Fitting a nanobody to the helices of a bacterial regulator

A binder for this site on the anaerobic benzoate catabolism transcriptional regulator of Enhygromyxa salina faces a mixed chemical problem. The mostly helical surface carries aromatic and aliphatic side chains right beside charged ones. Covering nonpolar groups is generally favorable, but covering a charge strips away water that must be replaced by polar partners.

The target sequence was: MDIEERPNWGPSEVELGRHLRQLRLDLSLGEEQVATRSGLQIEVIRALELGQHAADVDTLRSFAQALDMGLGELFTLWERQVLARRWGV

The starting nanobody was: QVQLQESGGGLVQAGGSLRLSCAASGNILFIFLMGWYRQAPGKERELVAGITISGITKYADSVKGRFTISRDNAKNTVYLQMNSLKPEDTAVYYCAVLAVTPSRPLRLYDYWGQGTQVTVSS

Computed backbone of the complex, before any changes:
């Protein structure tokens, strides 16, 4: 069956950045700790958290790994915010 | 590219049951939401039921107690068990997913199936 990809709406890079920042803060980690553990430059960490960096899969995976989690867990933890925006819950 | 394969629609008598299925495949990192929307002639498309990866569900008030949504995360497949069907359930039912795909920048995308007709006769 042919399935046509349709335009979507969803949280912006800013909302993902807020989620990344909150995950870091919840673990009591500093930006420099995440930079060291991820191998990303601290400027990349800051830009990701502000939604100012075009994240790709590998960059986001490196960030998640610095928090001792996989991408799947990172997205699962974001689920509530995505749900609240989409379904008002 | 994401593809949604729907099945299970058809014609059924009032009081009857149908089970819809929808499998998602393609270039997907993570599916947040899977669900079913419906659209009857002259009406706007409405959410029927949705389910998250952790199993949180939402139902339209008009289908609560009659419809059950479930999800097989290993198969990226969502199911809608529709019991006690009424003529007012007649509509085209669309599978929809909200997903992250490996694009630049990473984004949430809504993907829609082609739709499957459900017709409930009196």

Residues are numbered sequentially along each chain, not by an antibody scheme. Every structure and binding effect came from a model's assessment of the predicted interface, not from measurement.

At the start, the binder's first recognition loop, CDR1, lay along the target helix bearing Phe75, Trp78 and Val82. CDR2 hydrogen-bonded to target Glu79, while CDR3 formed salt bridges with target Asp56 and Arg86. Each candidate carried swaps made on the parent, meaning the best design so far.

Pro105Ala + Tyr109Pro, both in CDR3, gave a large predicted loss and was dropped. Pro105 had rested against target Ala54, while Tyr109 had no steady contact. The model could not place the candidate confidently. Proline restricts the backbone, so removing one and adding another may have reshaped the loop.

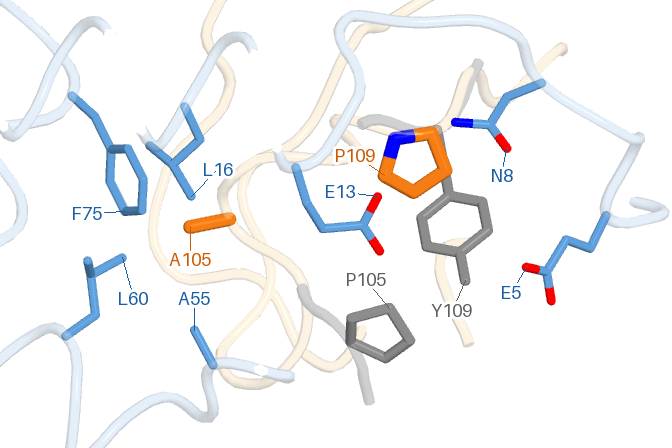
Pro105Ala + Tyr109Pro laid onto the parent's pose, with old side chains gray, new ones orange, and target residues, including Glu13, Ala55 and Leu60, blue. These views use one predicted model apiece and draw its polar contacts as dashes; the text counts only contacts that most of the models share.

Ser103Leu + Asp110Gln was predicted to bind worse, so the parent stayed. In CDR3, Ser103 had only grazed target Ala55, and leucine found no lasting partner. Asp110 had formed the salt bridge to target Arg86, whereas neutral glutamine lay against target Arg6 and Trp9. Binder Thr52 and Ser54 also lost their hydrogen bonds to target Glu79, so the cost was plausibly polar.

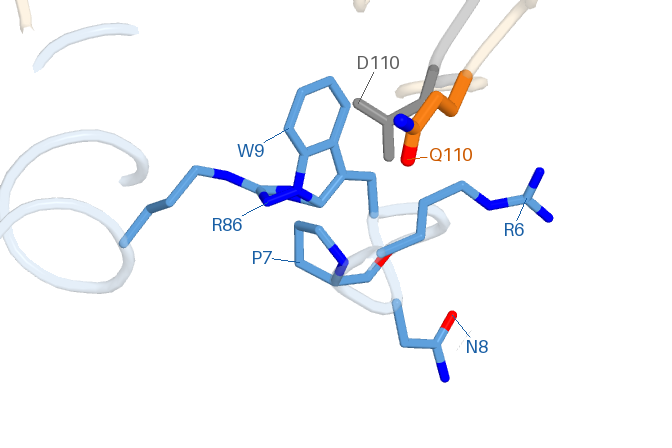
Asp110Gln with target Arg6, Trp9 and Arg86.

Arg104Pro left the prediction about unchanged and was not kept. This CDR3 position still touched target Asp56 but no longer made a salt bridge with it. Elsewhere, binder Arg107 met target Glu13, and the backbone of binder Ile53 bonded to target Glu79. Either the bridge was worth little or these contacts compensated.

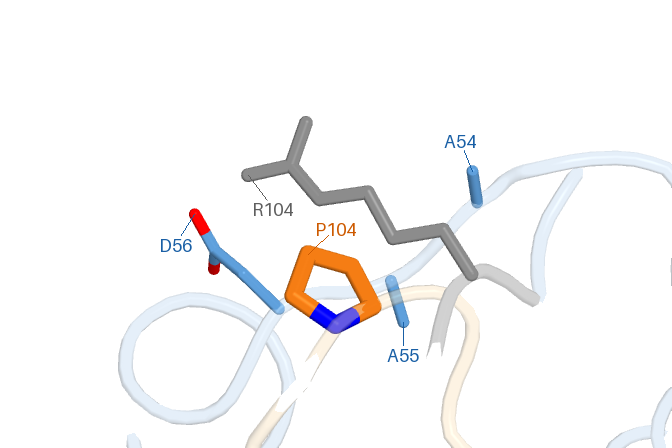
Arg104Pro beside target Ala54, Ala55 and Asp56.

Tyr109Glu came out level in the prediction, and the parent was retained. Neither side chain held a steady contact with the target, which probably explains why an aromatic ring could give way to a charge.

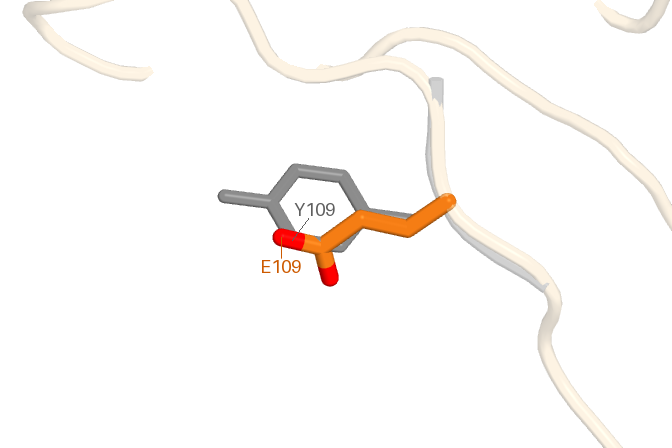
Tyr109Glu, with the parent laid onto the new pose and no target residue near enough to draw.

Phe32Tyr + Tyr111Thr was far less likely to bind, by the model, and was discarded. Phe32 in CDR1 had nestled among target Phe75, Trp78, Glu79 and Val82, while Tyr111 in CDR3 had no stable partner. No reliable pose emerged. The added hydroxyl may have fitted poorly, or losing Tyr111 may have unsettled its loop.

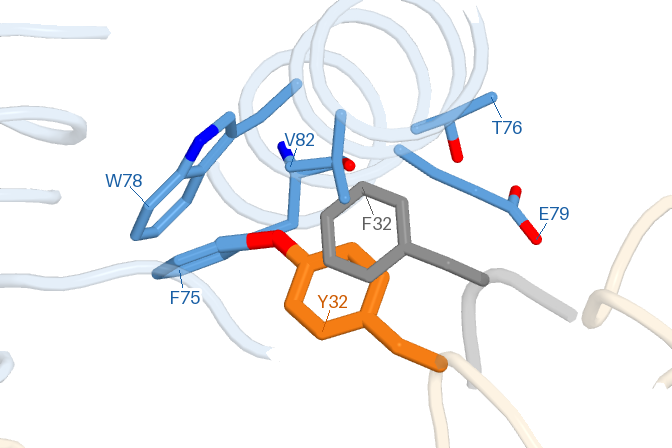
Phe32Tyr among target Phe75, Trp78, Glu79 and Val82.

Phe32Gly + Leu98Ser came out behind in the prediction and was set aside. Glycine, having no side chain, gave up the ring's packing and merely brushed target Glu79. Serine in CDR3 lost Leu98's contact with target Arg86, and the hydrogen bonds from binder Thr52 and Ser54 disappeared. Both swaps removed nonpolar surface, so either could have been responsible.

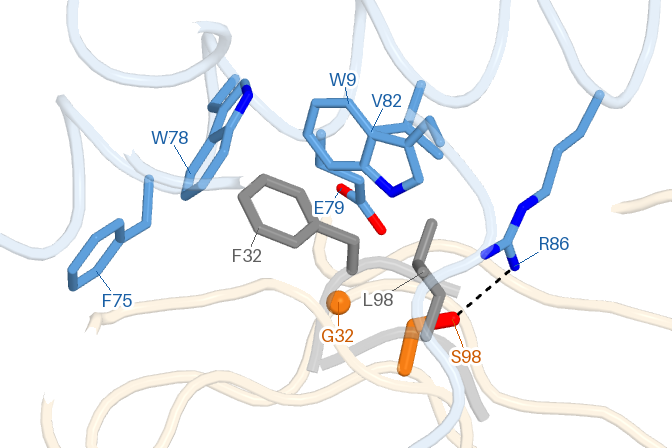
Phe32Gly + Leu98Ser with target Phe75, Trp78, Glu79 and Arg86.

Phe30Asn + Lys58Tyr was predicted to impair binding and went no further. Phe30 in CDR1 had covered target Gly72, Phe75 and Thr76, and Lys58 in CDR2 had leaned on target Trp87. The new pose was uncertain. A glycine leaves room on a helix surface for a flat ring, and small, polar asparagine would presumably cover that space poorly.

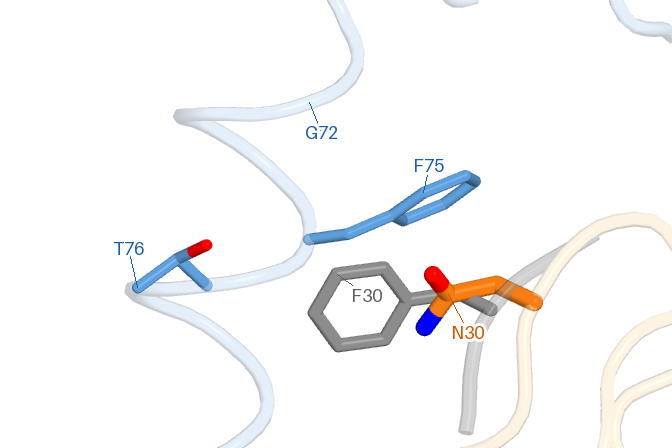
Phe30Asn near target Gly72, Phe75 and Thr76.

With Phe30Leu + Tyr111Trp, the nanobody was predicted to bind far worse, and the parent stood. The model offered no trustworthy placement. Leucine kept position 30 nonpolar but lacked the ring that had met target Phe75. However, Tyr111 had now been replaced in two large predicted losses, so a role in supporting CDR3 remained possible.

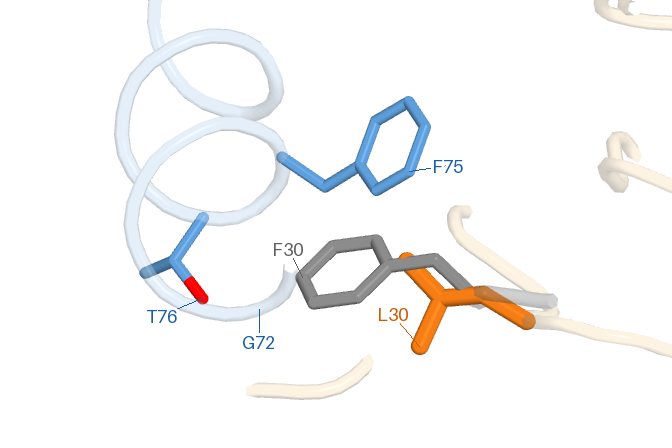
Phe30Leu near target Gly72, Phe75 and Thr76.

Tyr109Arg + Asp110Glu brought a predicted loss and was rejected. Position 109 still had no steady contact. Glutamate kept aspartate's charge, yet lay against target Trp9 instead of pairing with Arg86. Binder Thr52 also lost its bond to target Glu79, and binder Val100 left target Phe75. Side-chain length may therefore matter at position 110, although the added arginine could also have contributed.

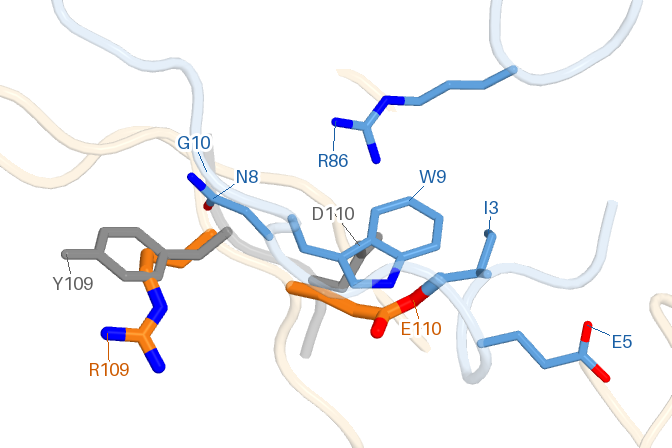
Tyr109Arg + Asp110Glu with target Asn8, Trp9 and Arg86.

Phe30Val + Thr52Ile was less likely to bind, by the model, and was not carried forward. Valine touched target Phe75 but no longer reached Gly72 or Thr76. Isoleucine in CDR2 lay against target Glu79, Leu83 and Trp87, without threonine's hydrogen bond to Glu79. Reduced coverage and a carboxylate deprived of a partner were both plausible costs.

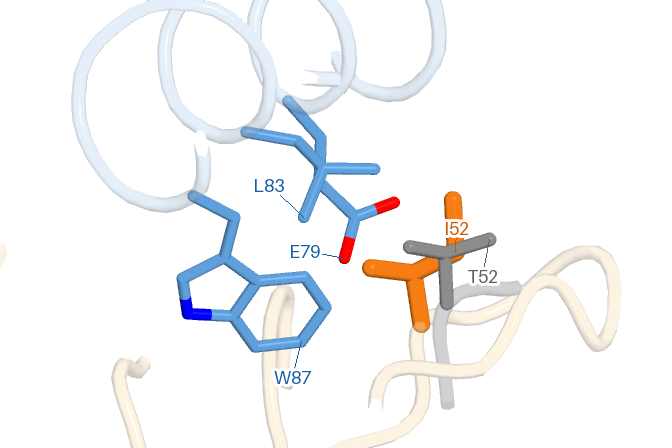
Thr52Ile beside target Glu79, Leu83 and Trp87.

Leu33Ile + Ile53Tyr was predicted to improve binding and became the parent. In CDR1, Ile33 kept leucine's contacts with target Arg86 and Trp87. In CDR2, Tyr53 made a backbone hydrogen bond to target Glu79, which Ile53 had only skimmed, but that bond had also appeared in level and losing candidates. New hydrogen bonds from framework Tyr37 to target Arg86 and from binder Asp110 to target Trp9 may have helped. Neither swap could be credited alone.

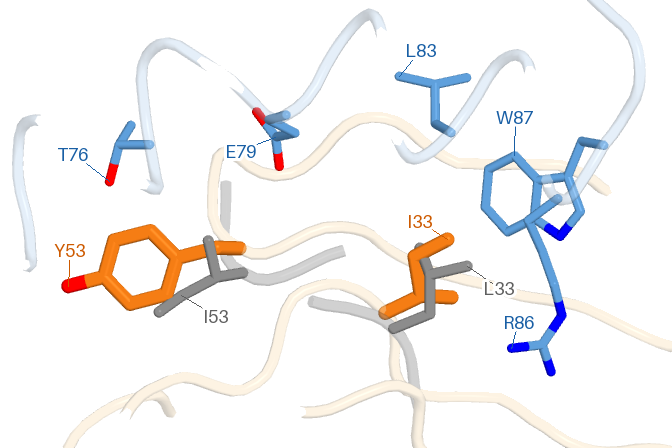
Leu33Ile + Ile53Tyr with target Glu79, Arg86 and Trp87.

Gly50Leu + Tyr53Ala fell far behind this parent in the prediction and was dropped. Gly50 in CDR2 had scarcely reached target Trp87, whereas leucine pressed against both it and target Trp9. Alanine kept the backbone bond to target Glu79, but binder Asp110 lost its bond to Trp9. These contacts did not explain so large a loss, though crowding or the missing tyrosine ring might.

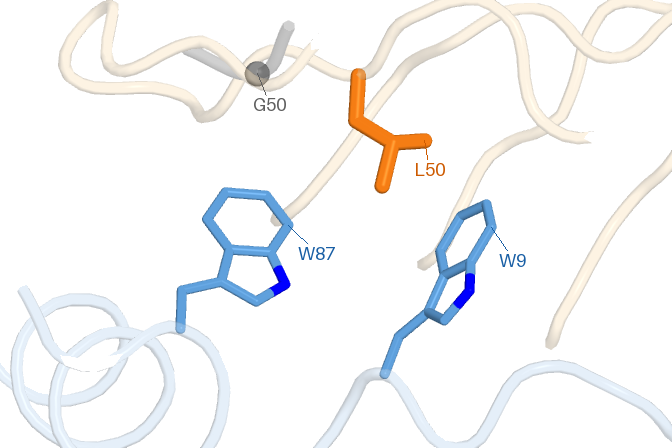
Gly50Leu with target Trp9 and Trp87.

Phe30Leu + Leu106Arg brought a large predicted loss that left the parent in place. Phe30 had been resting on target Phe75 and Thr76. Leu106 in CDR3 had lain against target Ala55, Asp56, Val57 and Leu60, bonding backbone to backbone with Ala55. No dependable pose resulted. Arginine would probably suit that largely nonpolar patch poorly, but Phe30Leu had already featured in a large loss.

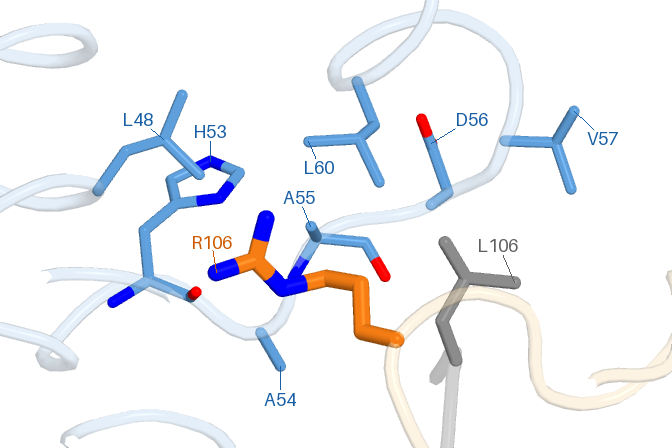
Leu106Arg laid onto the parent's pose, near target Ala55, Asp56, Val57 and Leu60.

Thr52Ser came out ahead in the prediction and was adopted. Serine preserved the hydrogen bond to target Glu79 and the contact with Leu83, while giving up Trp87. Binder Asp110 also lost its bond to target Trp9. The gain belonged to this lone swap, yet no new contact accounted for it. Perhaps removing the methyl group let the hydroxyl sit more comfortably.

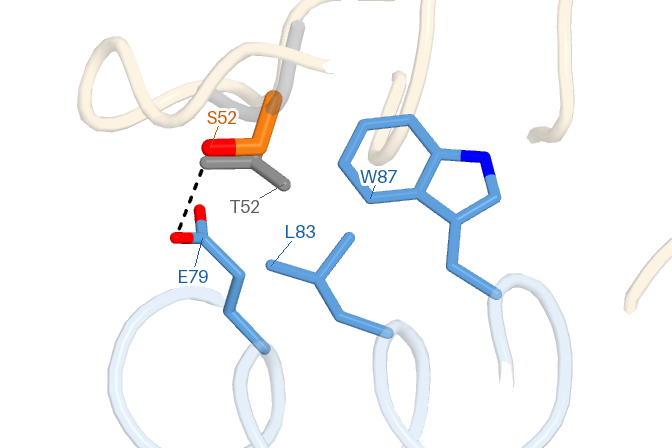
Thr52Ser beside target Glu79, Leu83 and Trp87.

Phe32Gln + Ser103Arg was more likely to bind, by the model, and took over as parent. Glutamine traded the ring's broad packing for a hydrogen bond to the backbone of target Phe75, while still touching Val82. Position 103 had no steady contact before or after, and binder Leu106 lost its backbone bond to target Ala55. The source of the gain was unclear, but position 32 evidently did not require a ring.

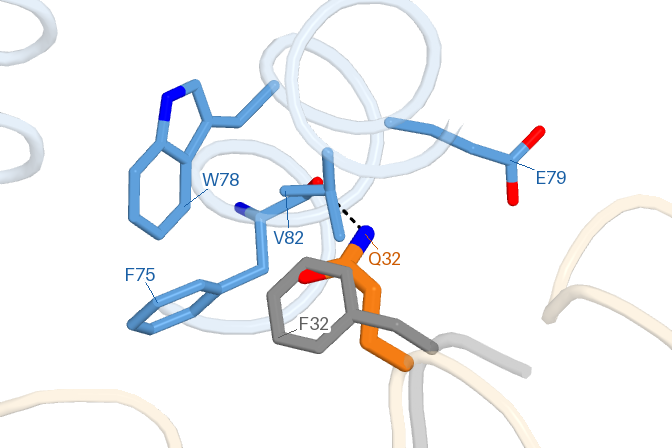
Phe32Gln among target Phe75, Trp78, Glu79 and Val82.

Phe30Trp + Gln32Phe produced a predicted gain and was kept. Phe30 had been touching target Gly72 and Phe75, and the larger tryptophan covered Thr76 as well. Restored Phe32 again sat among target Phe75, Trp78, Glu79 and Val82, and binder Arg104 regained its salt bridge with target Asp56. Broader aromatic coverage of the helix was a likely reason, though the swaps were not tested apart.

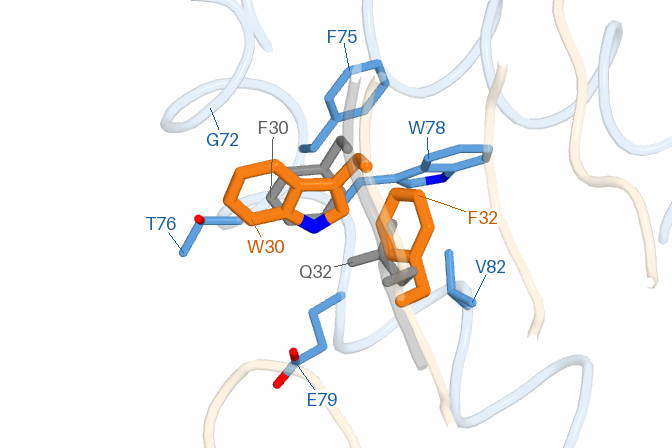
Phe30Trp + Gln32Phe with target Gly72, Phe75, Thr76, Trp78 and Val82.

Trp30Met + Pro105Ser was predicted to bind far worse and was discarded. Methionine retained only target Phe75 from tryptophan's footprint. Pro105 had been resting on target His53, whereas serine made only glancing contacts, and binder Arg104 lost its bridge to target Asp56. Less coverage of the helix and a looser CDR3 could each have contributed.

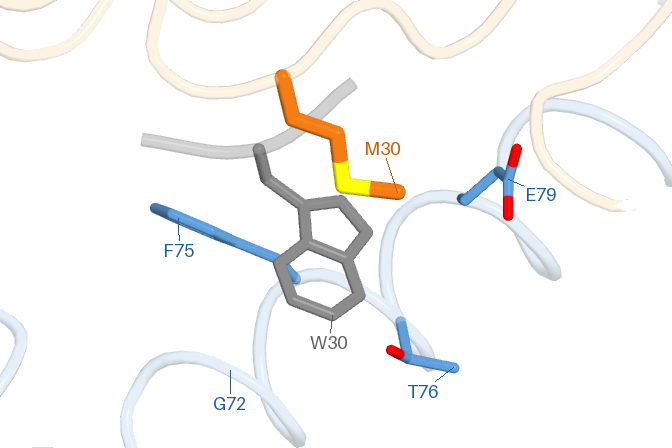
Trp30Met near target Gly72, Phe75 and Thr76.

The best design overall was the parent established by Phe30Trp + Gln32Phe. Relative to the start it carried Phe30Trp + Leu33Ile + Thr52Ser + Ile53Tyr + Ser103Arg, and it was predicted to bind far better, with a confidently modelled interface.

Its sequence was: QVQLQESGGGLVQAGGSLRLSCAASGNILWIFIMGWYRQAPGKERELVAGISYSGITKYADSVKGRFTISRDNAKNTVYLQMNSLKPEDTAVYYCAVLAVTPRRPLRLYDYWGQGTQVTVSS

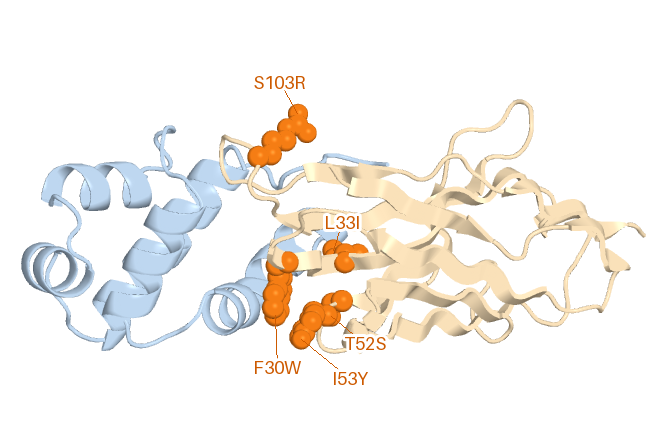
The whole final complex, with the target pale blue, the binder pale orange, and side chains that differ from the start as orange spheres.

The predictions favored a large aromatic at binder position 30, spread over target Gly72, Phe75 and Thr76. Every candidate without a ring there lost, although each also carried another swap. Position 32 accepted phenylalanine or glutamine, while candidates with tyrosine or glycine fell behind. Around target Glu79, the model favored small hydrogen-bond donors, with serine at binder position 52 the only gain isolated by a single swap and Ser54 bonding alongside it. Binder Ile33 and Tyr53 were favored as a pair.

In CDR3, the favored designs kept Leu106 against target Val57 and Leu60, Leu98 against target Arg86, and Asp110 paired with that same arginine. Binder positions 103, 104 and 109 tolerated at least some change. On the weaker evidence of paired swaps, the predictions argued against lengthening or neutralizing Asp110, replacing Pro105 or Tyr111, and putting bulk at position 50, a charge at 106 or proline at 109.